# Mutations in a minibinder against cowpea syntaxin

The target is Syntaxin 1B/2/3 from Vigna unguiculata.

Target sequence: MDKFFEDVEDVKEDMRSVEMLYRKLQEANEESKTAKAMKEIRARMDKDVELVLKHVKVVKGKLEVLERSNVANRSLPGCGPGSPADRTRTSVVSGLGKKLKDMMAIA

Starting binder sequence: NKPVTKEDIKAAMQKIIDWLSSDDSDEKPLEEAFSELRRNIFEAIANPSTPESIETARFANKALDALIRFARLTSQ

In silico complex, binder last:
């Protein structure tokens, strides 16, 4: 009878050791997956940020072209400073600039 | 060695907004601001473990979403 209970306790100890080893392996596996996921997230983020950088440069260049066009148009008959056409073009460019700033400012 | 804060991310975004509003065509300040923003967002997202760092990570995700939305609108 005492031998039987000793053997049961030995089995219980073995089962606990297996369970602890399984938990340690599961934790190590989850840590490995997390590091890999962060590498992939970083790669995607780098690509998206680089794309945004390129677009910000393009948009500013286009706004500068529109601003120069507005200045040049003020030399046309009926388009001088403060004319209806001039006020319309100026308002459109100003509105675009504000919209772009608002899109970036949420952060 | 210091943790990234929401103020760090906001400051980098503000530099980009300021560049967009400026008459300066020098792209180096813009590129530096984007590099700073990229680093700050990644560090904030990498390993949030406290209530403060979790909130900073949420703010970093909002900044990333704003950048992505901006890119999609300007590419159409």
């Amino acid at each position: 009878m005492d031998k039987f209970f000793e053997d049961v306790e030995d089995v219980k100890e073995d089962m606990r050791s297996v369970e602890m080893l399984y938990r340690k392996l599961q934790e190590a596996n989850e840590e490995s997956k997390t590091a890999k996921a962060m590498k992939e997230i970083r790669a995607r983020m780098d690509k998206d940020v680089e794309l945004v950088l390129k677009h910000v440069k393009v948009v500013k260049g286009k706004l500068e072209v529109l601003e120069r066009s507005n200045v040049a148009n003020r030399s046309l008959p009926g388009c001088g400073p403060g004319s209806p056409a001039d006020r319309t073009r100026t308002s459109v460019v100003s509105g675009l600039g504000k919209k772009l700033k608002d899109m970036m400012a949420i952060a | 060695n210091k943790p990234v804060t929401k103020e760090d991310i906001k400051a980098a975004m503000q530099k980009i907004i300021d560049w967009l509003s400026s008459d300066d065509s020098d792209e180096k300040p813009l590129e530096e601001a984007f590099s700073e923003l990229r680093r700050n967002i990644f560090e904030a997202i990498a390993n949030p473990s406290t209530p403060e760092s979790i909130e900073t990570a949420r703010f970093a995700n909002k900044a990333l979403d704003a950048l992505i939305r901006f890119a999609r609108l300007t590419s159409q």

All structures here are modeled, and the effects on binding are estimates that no experiment has tested.

## A46→I

The starting binder is the first template, the best design so far against which a mutant is judged. Its A46, in helix 2, only grazes target M38. With isoleucine there, predicted affinity is essentially unchanged, and the template stays. The larger side chain rests against M38, but binder L20 loses target V56, so gains and losses may cancel.

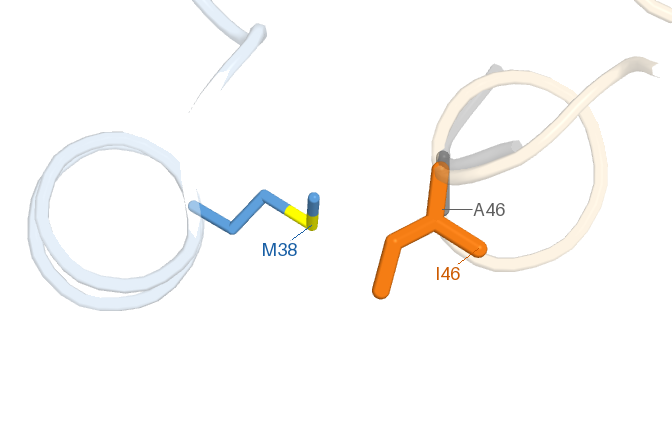
A46→I beside target M38, with the old side chain gray, the new one orange and target residues blue. These views use one predicted model apiece and draw its polar contacts as dashes; a bond that most other predictions lack is treated as absent in the text.

## R69→A

Binder R69, in helix 3, brushes target M103 and I106. The alanine mutant ranks lower and has no reliably modeled position on the target. Such faint original contacts do not explain the drop.

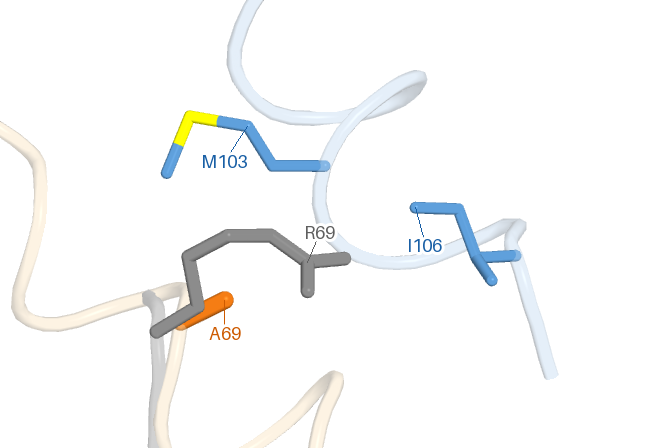
R69→A with target M103 and I106.

## N61→T

Binder N61, also in helix 3, makes no consistent target contact. Predicted affinity rises with threonine, and this mutant becomes the template. T61 has no stable partner either, but the binder shifts: its I17 trades target M104 for L100, and its A66 meets target M103. The benefit is probably indirect.

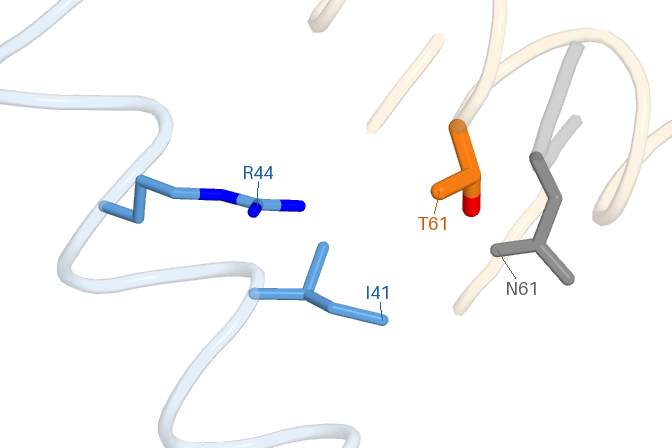
N61→T near target I41 and R44.

## F34→W

From helix 2, binder F34 lies against target V49, V52, L53 and V56. Tryptophan is predicted to bind worse, and the model finds no dependable placement. This hydrophobic patch may fit a phenyl ring too closely to accept the larger indole.

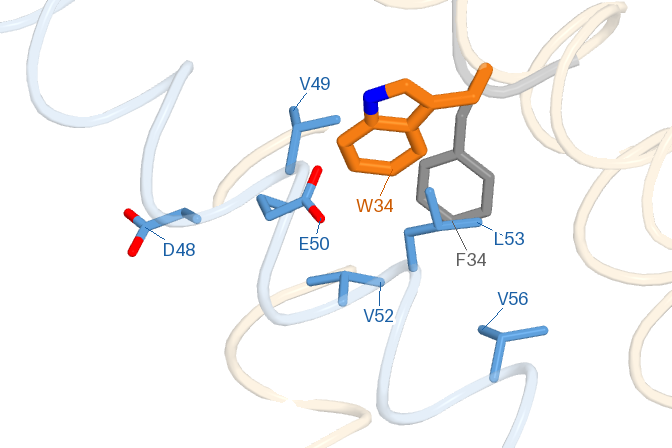
F34→W among target V49, V52, L53 and V56.

## K10→I, M13→L, L20→D and I45→W

In binder helix 1, K10 touches target I106, M13 touches M104, and L20 meets V56, V59 and K60. Binder I45, in helix 2, contacts target M38 and I41. Predicted affinity falls sharply, and the binding arrangement becomes uncertain. Aspartate beside valines or a crowded tryptophan could be responsible, but the mutations cannot be separated.

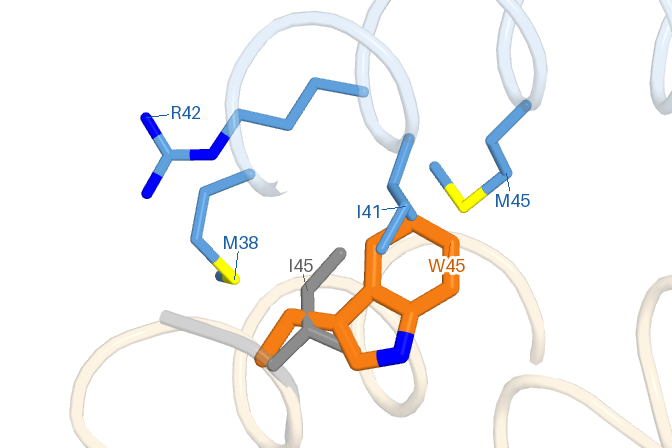
I45→W with target M38, I41, R42 and M45.

## F70→W

In this template, F70 of binder helix 3 rests on target L96 and L100. The tryptophan mutant ranks about level with it and is not kept. W70 contacts target V56, V92 and L96 and hydrogen-bonds to the V92 backbone. Binder R69 and T74 meanwhile lose target M103 and V59, respectively, perhaps offsetting the gain.

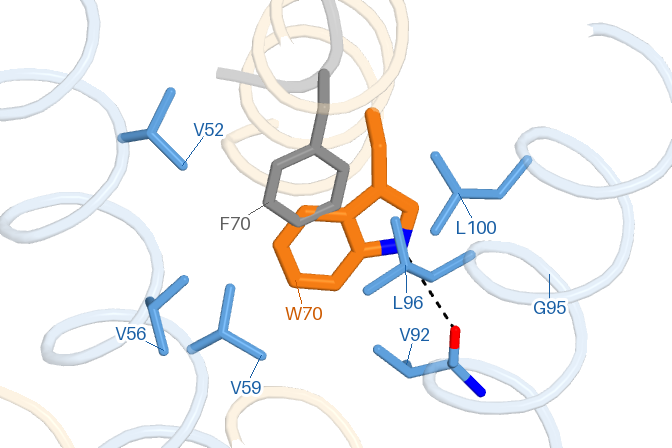
F70→W with target V56, V92, L96 and L100.

## L30→K

Binder L30, in helix 2, nestles against target L53, V56 and K57. With lysine, predicted affinity is much lower and no convincing complex emerges. The mutation probably puts a positive charge on a nonpolar surface, next to the like charge of K57.

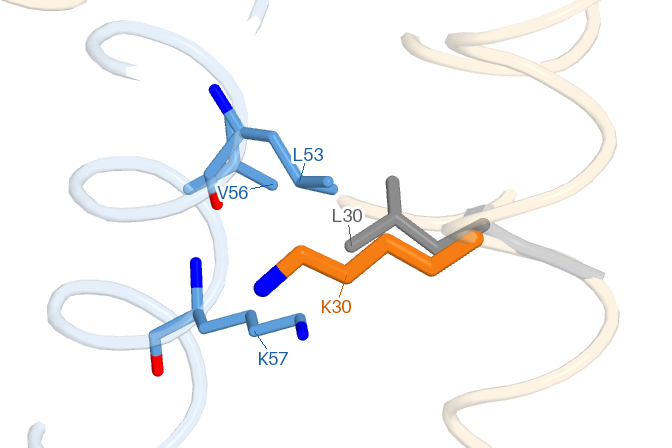
L30→K facing target L53, V56 and K57.

## L67→V

Binder L67 reaches from helix 3 to target V52. The valine mutant is far less likely to bind, by the model, which cannot place it reliably. Valine is shorter and less favorable in helices, so it may leave a gap or weaken helix 3.

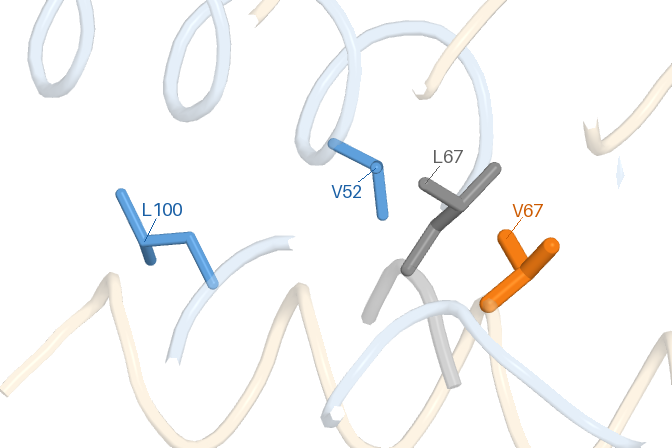
L67→V with target V52 and L100.

## L30→R

Arginine now replaces the binder leucine that meets target L53, V56 and K57. This mutant ranks far lower, without a trustworthy binding arrangement. Together with the lysine result, this suggests that a long aliphatic stem cannot substitute for leucine when it ends in a positive charge.

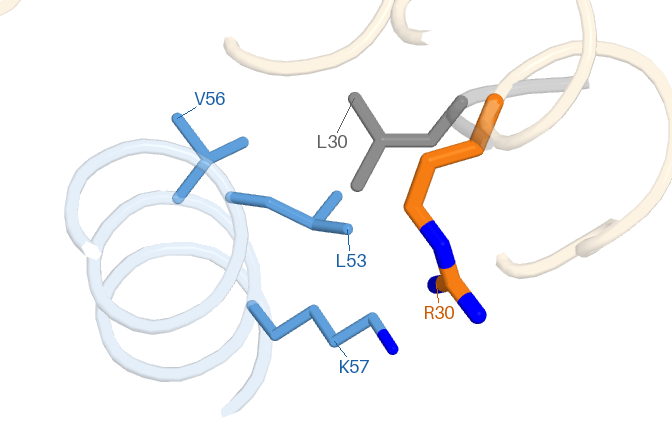
L30→R facing target L53, V56 and K57.

## F34→K

Lysine takes the place of the binder ring covering target V49, V52, L53 and V56. Predicted affinity falls steeply, and the binder's position is unresolved. A flexible, charged chain presumably covers this patch poorly. Given the tryptophan result, both shape and hydrophobicity seem to matter.

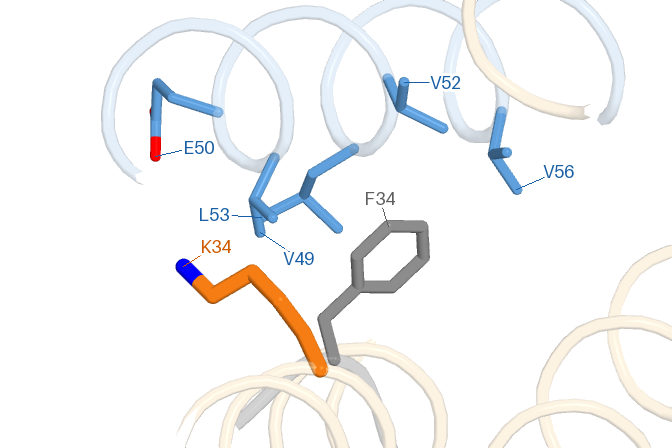
F34→K among target V49, V52, L53 and V56.

## A71→R

Binder A71, in helix 3, touches target V52 and H55. The arginine mutant is predicted to bind far better and becomes the template. R71 keeps both neighbors and extends to target L51. The binder also shifts, bringing its F70 to target H55 and its F59 to target I106. No salt bridge appears for R71, so reach and repositioning are likelier explanations than charge.

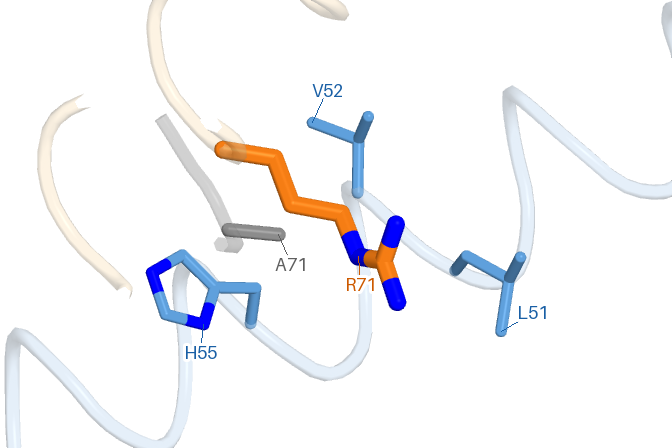
A71→R with target L51, V52 and H55.

## R38→K, L64→Y, A66→N and F70→W

Binder R38, in helix 2, forms a salt bridge with target D46. In helix 3, L64 touches target M45, A66 skims the stretch from M103 to I106, and F70 now contacts H55, V56, V59, L100, M103 and M104. Predicted affinity is higher, and all four mutations pass into the template.

K38 preserves the salt bridge and adds target M45 and V49. Y64 keeps M45, reaches target L21 and hydrogen-bonds to D48. N66 bonds to the target backbone at M103 and M104, while W70 retains most of the old ring's neighbors and bonds to the L100 backbone. Adding polar bonds while preserving packing plausibly helps, but no single mutation can take the credit. F70→W alone was neutral in an earlier template.

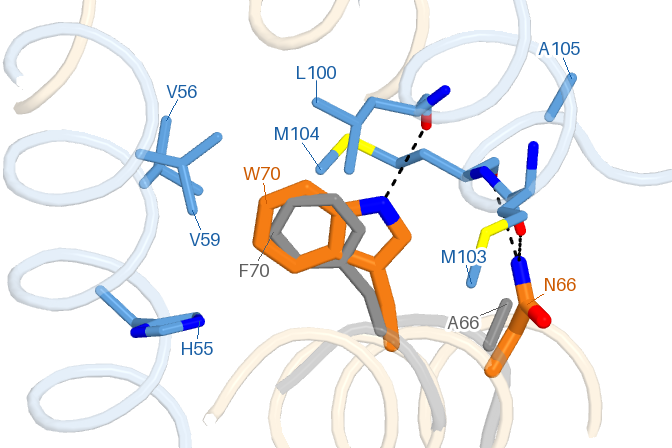
F70→W and A66→N with target H55, V56, V59, L100, M103 and M104.

## S22→F, F34→L, A57→K and F59→Q

Binder S22, in a loop, hydrogen-bonds to target K60 through both backbone and side chain, and F34 covers target V49, V52, L53 and V56. In helix 3, A57 has no regular partner and F59 touches target I106. The mutant ranks much lower.

In the shifted complex, F22 keeps only the backbone bond and L34 only target L53. K57 of the binder finds no steady contact, and Q59 merely brushes target A107. Reduced hydrophobic coverage and the lost bond may both contribute.

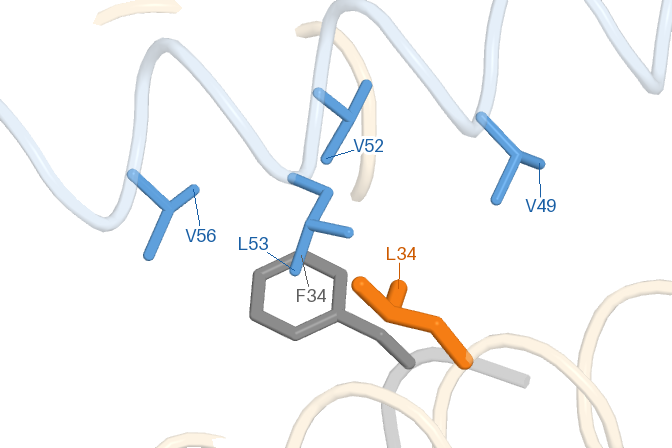
F34→L among target V49, V52, L53 and V56.

## I17→Y, E27→M, D65→L and L73→W

Binder I17, in helix 1, contacts target K101, M104 and A105, while E27, in helix 2, forms a salt bridge with target K57. In helix 3, D65 grazes target S17, V18 and L21, and L73 touches M103. Predicted affinity is far lower.

Y17 loses target A105, and M27 touches K57 without pairing with its charge. L65 and W73 move to target L25 and K99, respectively. As the binder shifts, its W19 loses target V56, K57 and its bond to K60. The added hydrophobic bulk seems not to compensate, though individual effects are unknown.

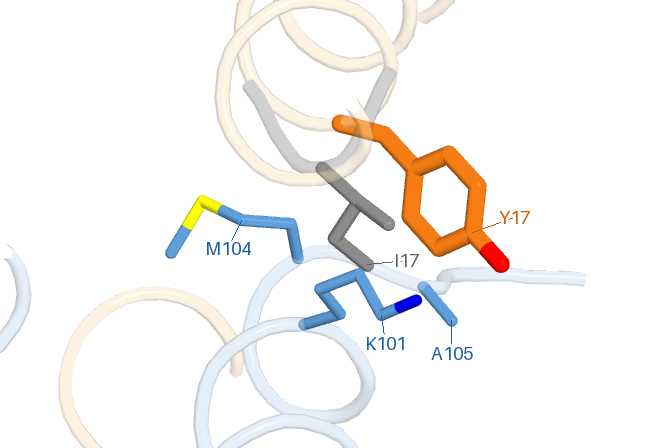
I17→Y with target K101, M104 and A105.

## F42→Y, N66→W, W70→E and T74→F

Binder F42, in helix 2, meets target M38, R42 and M45. In helix 3, N66 bonds to the target backbone at M103 and M104, W70 spans target H55, V56, V59, M103 and M104 and bonds to L100, and T74 bonds to H55 and touches L100. This combination is predicted to bind much worse.

Y42 gains hydrogen bonds to target R42 and D46, and F74 contacts H55, V56, V59 and L100. However, W66 and E70 touch only M103, and the hydrogen bonds from positions 66, 70 and 74 disappear. These losses probably outweigh the gains.

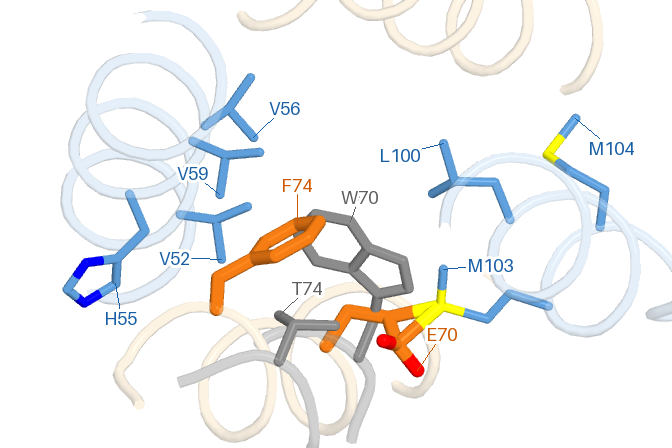
W70→E and T74→F with target H55, V56, V59, L100 and M103.

## N66→V

Here the only mutation is at binder N66, whose amide bonds to the backbone of target M103 and M104. Predicted affinity falls markedly. V66 touches target M104 and I106 but cannot form side-chain hydrogen bonds, and binder L20 loses target V59 and K60. With the tryptophan mutant above, this suggests that the site favors a polar partner over nonpolar contact.

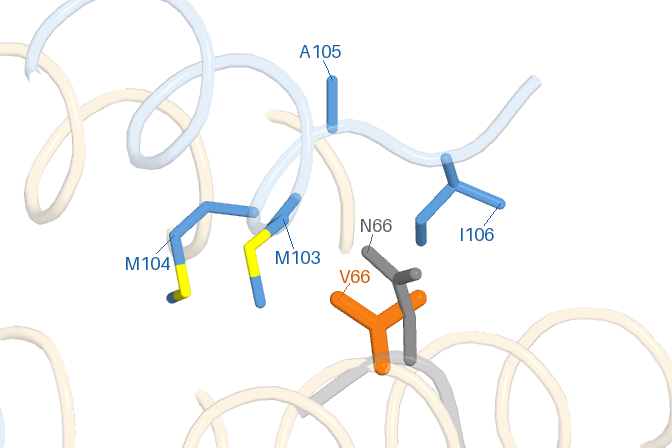
N66→V with target M103, M104, A105 and I106.

## What the target asks of a binder

The best design carries R38→K, N61→T, L64→Y, A66→N, F70→W and A71→R. It ranks far higher than the starting binder, and its interface is modeled with confidence.

Final binder sequence: NKPVTKEDIKAAMQKIIDWLSSDDSDEKPLEEAFSELKRNIFEAIANPSTPESIETARFATKAYDNLIRWRRLTSQ

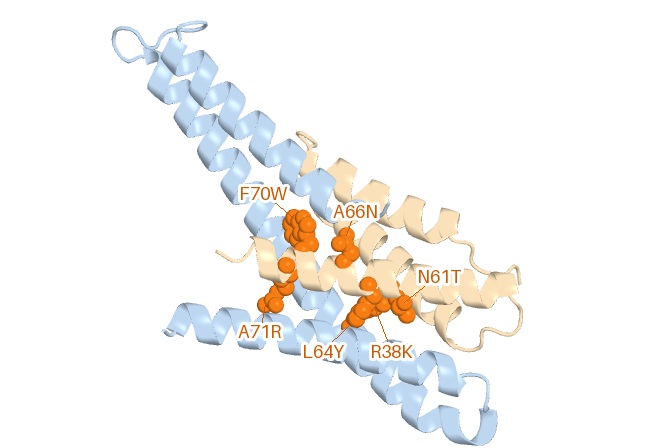
The final complex, with the target pale blue, the binder pale orange and side chains that differ from the start as orange spheres.

The predictions favor close hydrophobic packing along target V49, V52, L53 and V56, supplied by binder L30, F34 and L67. They also favor the reach of arginine at binder position 71, toward target L51 and H55, and threonine at 61, apparently for an indirect effect. Either aromatic ring tried at position 70 appears suitable.

Polar contacts complete the modeled interface. The clearest case is binder N66 against the target backbone at M103 and M104. Binder E27 and K38 pair with target K57 and D46, and binder S22, Y64 and T74 bond to target K60, D48 and H55, respectively, although these residues were changed only in groups.

The predictions argue against positive charge at binder positions 30 and 34, a larger ring at 34, valine at 67, alanine at 69, and exchanging the amide at 66 for a hydrophobic side chain.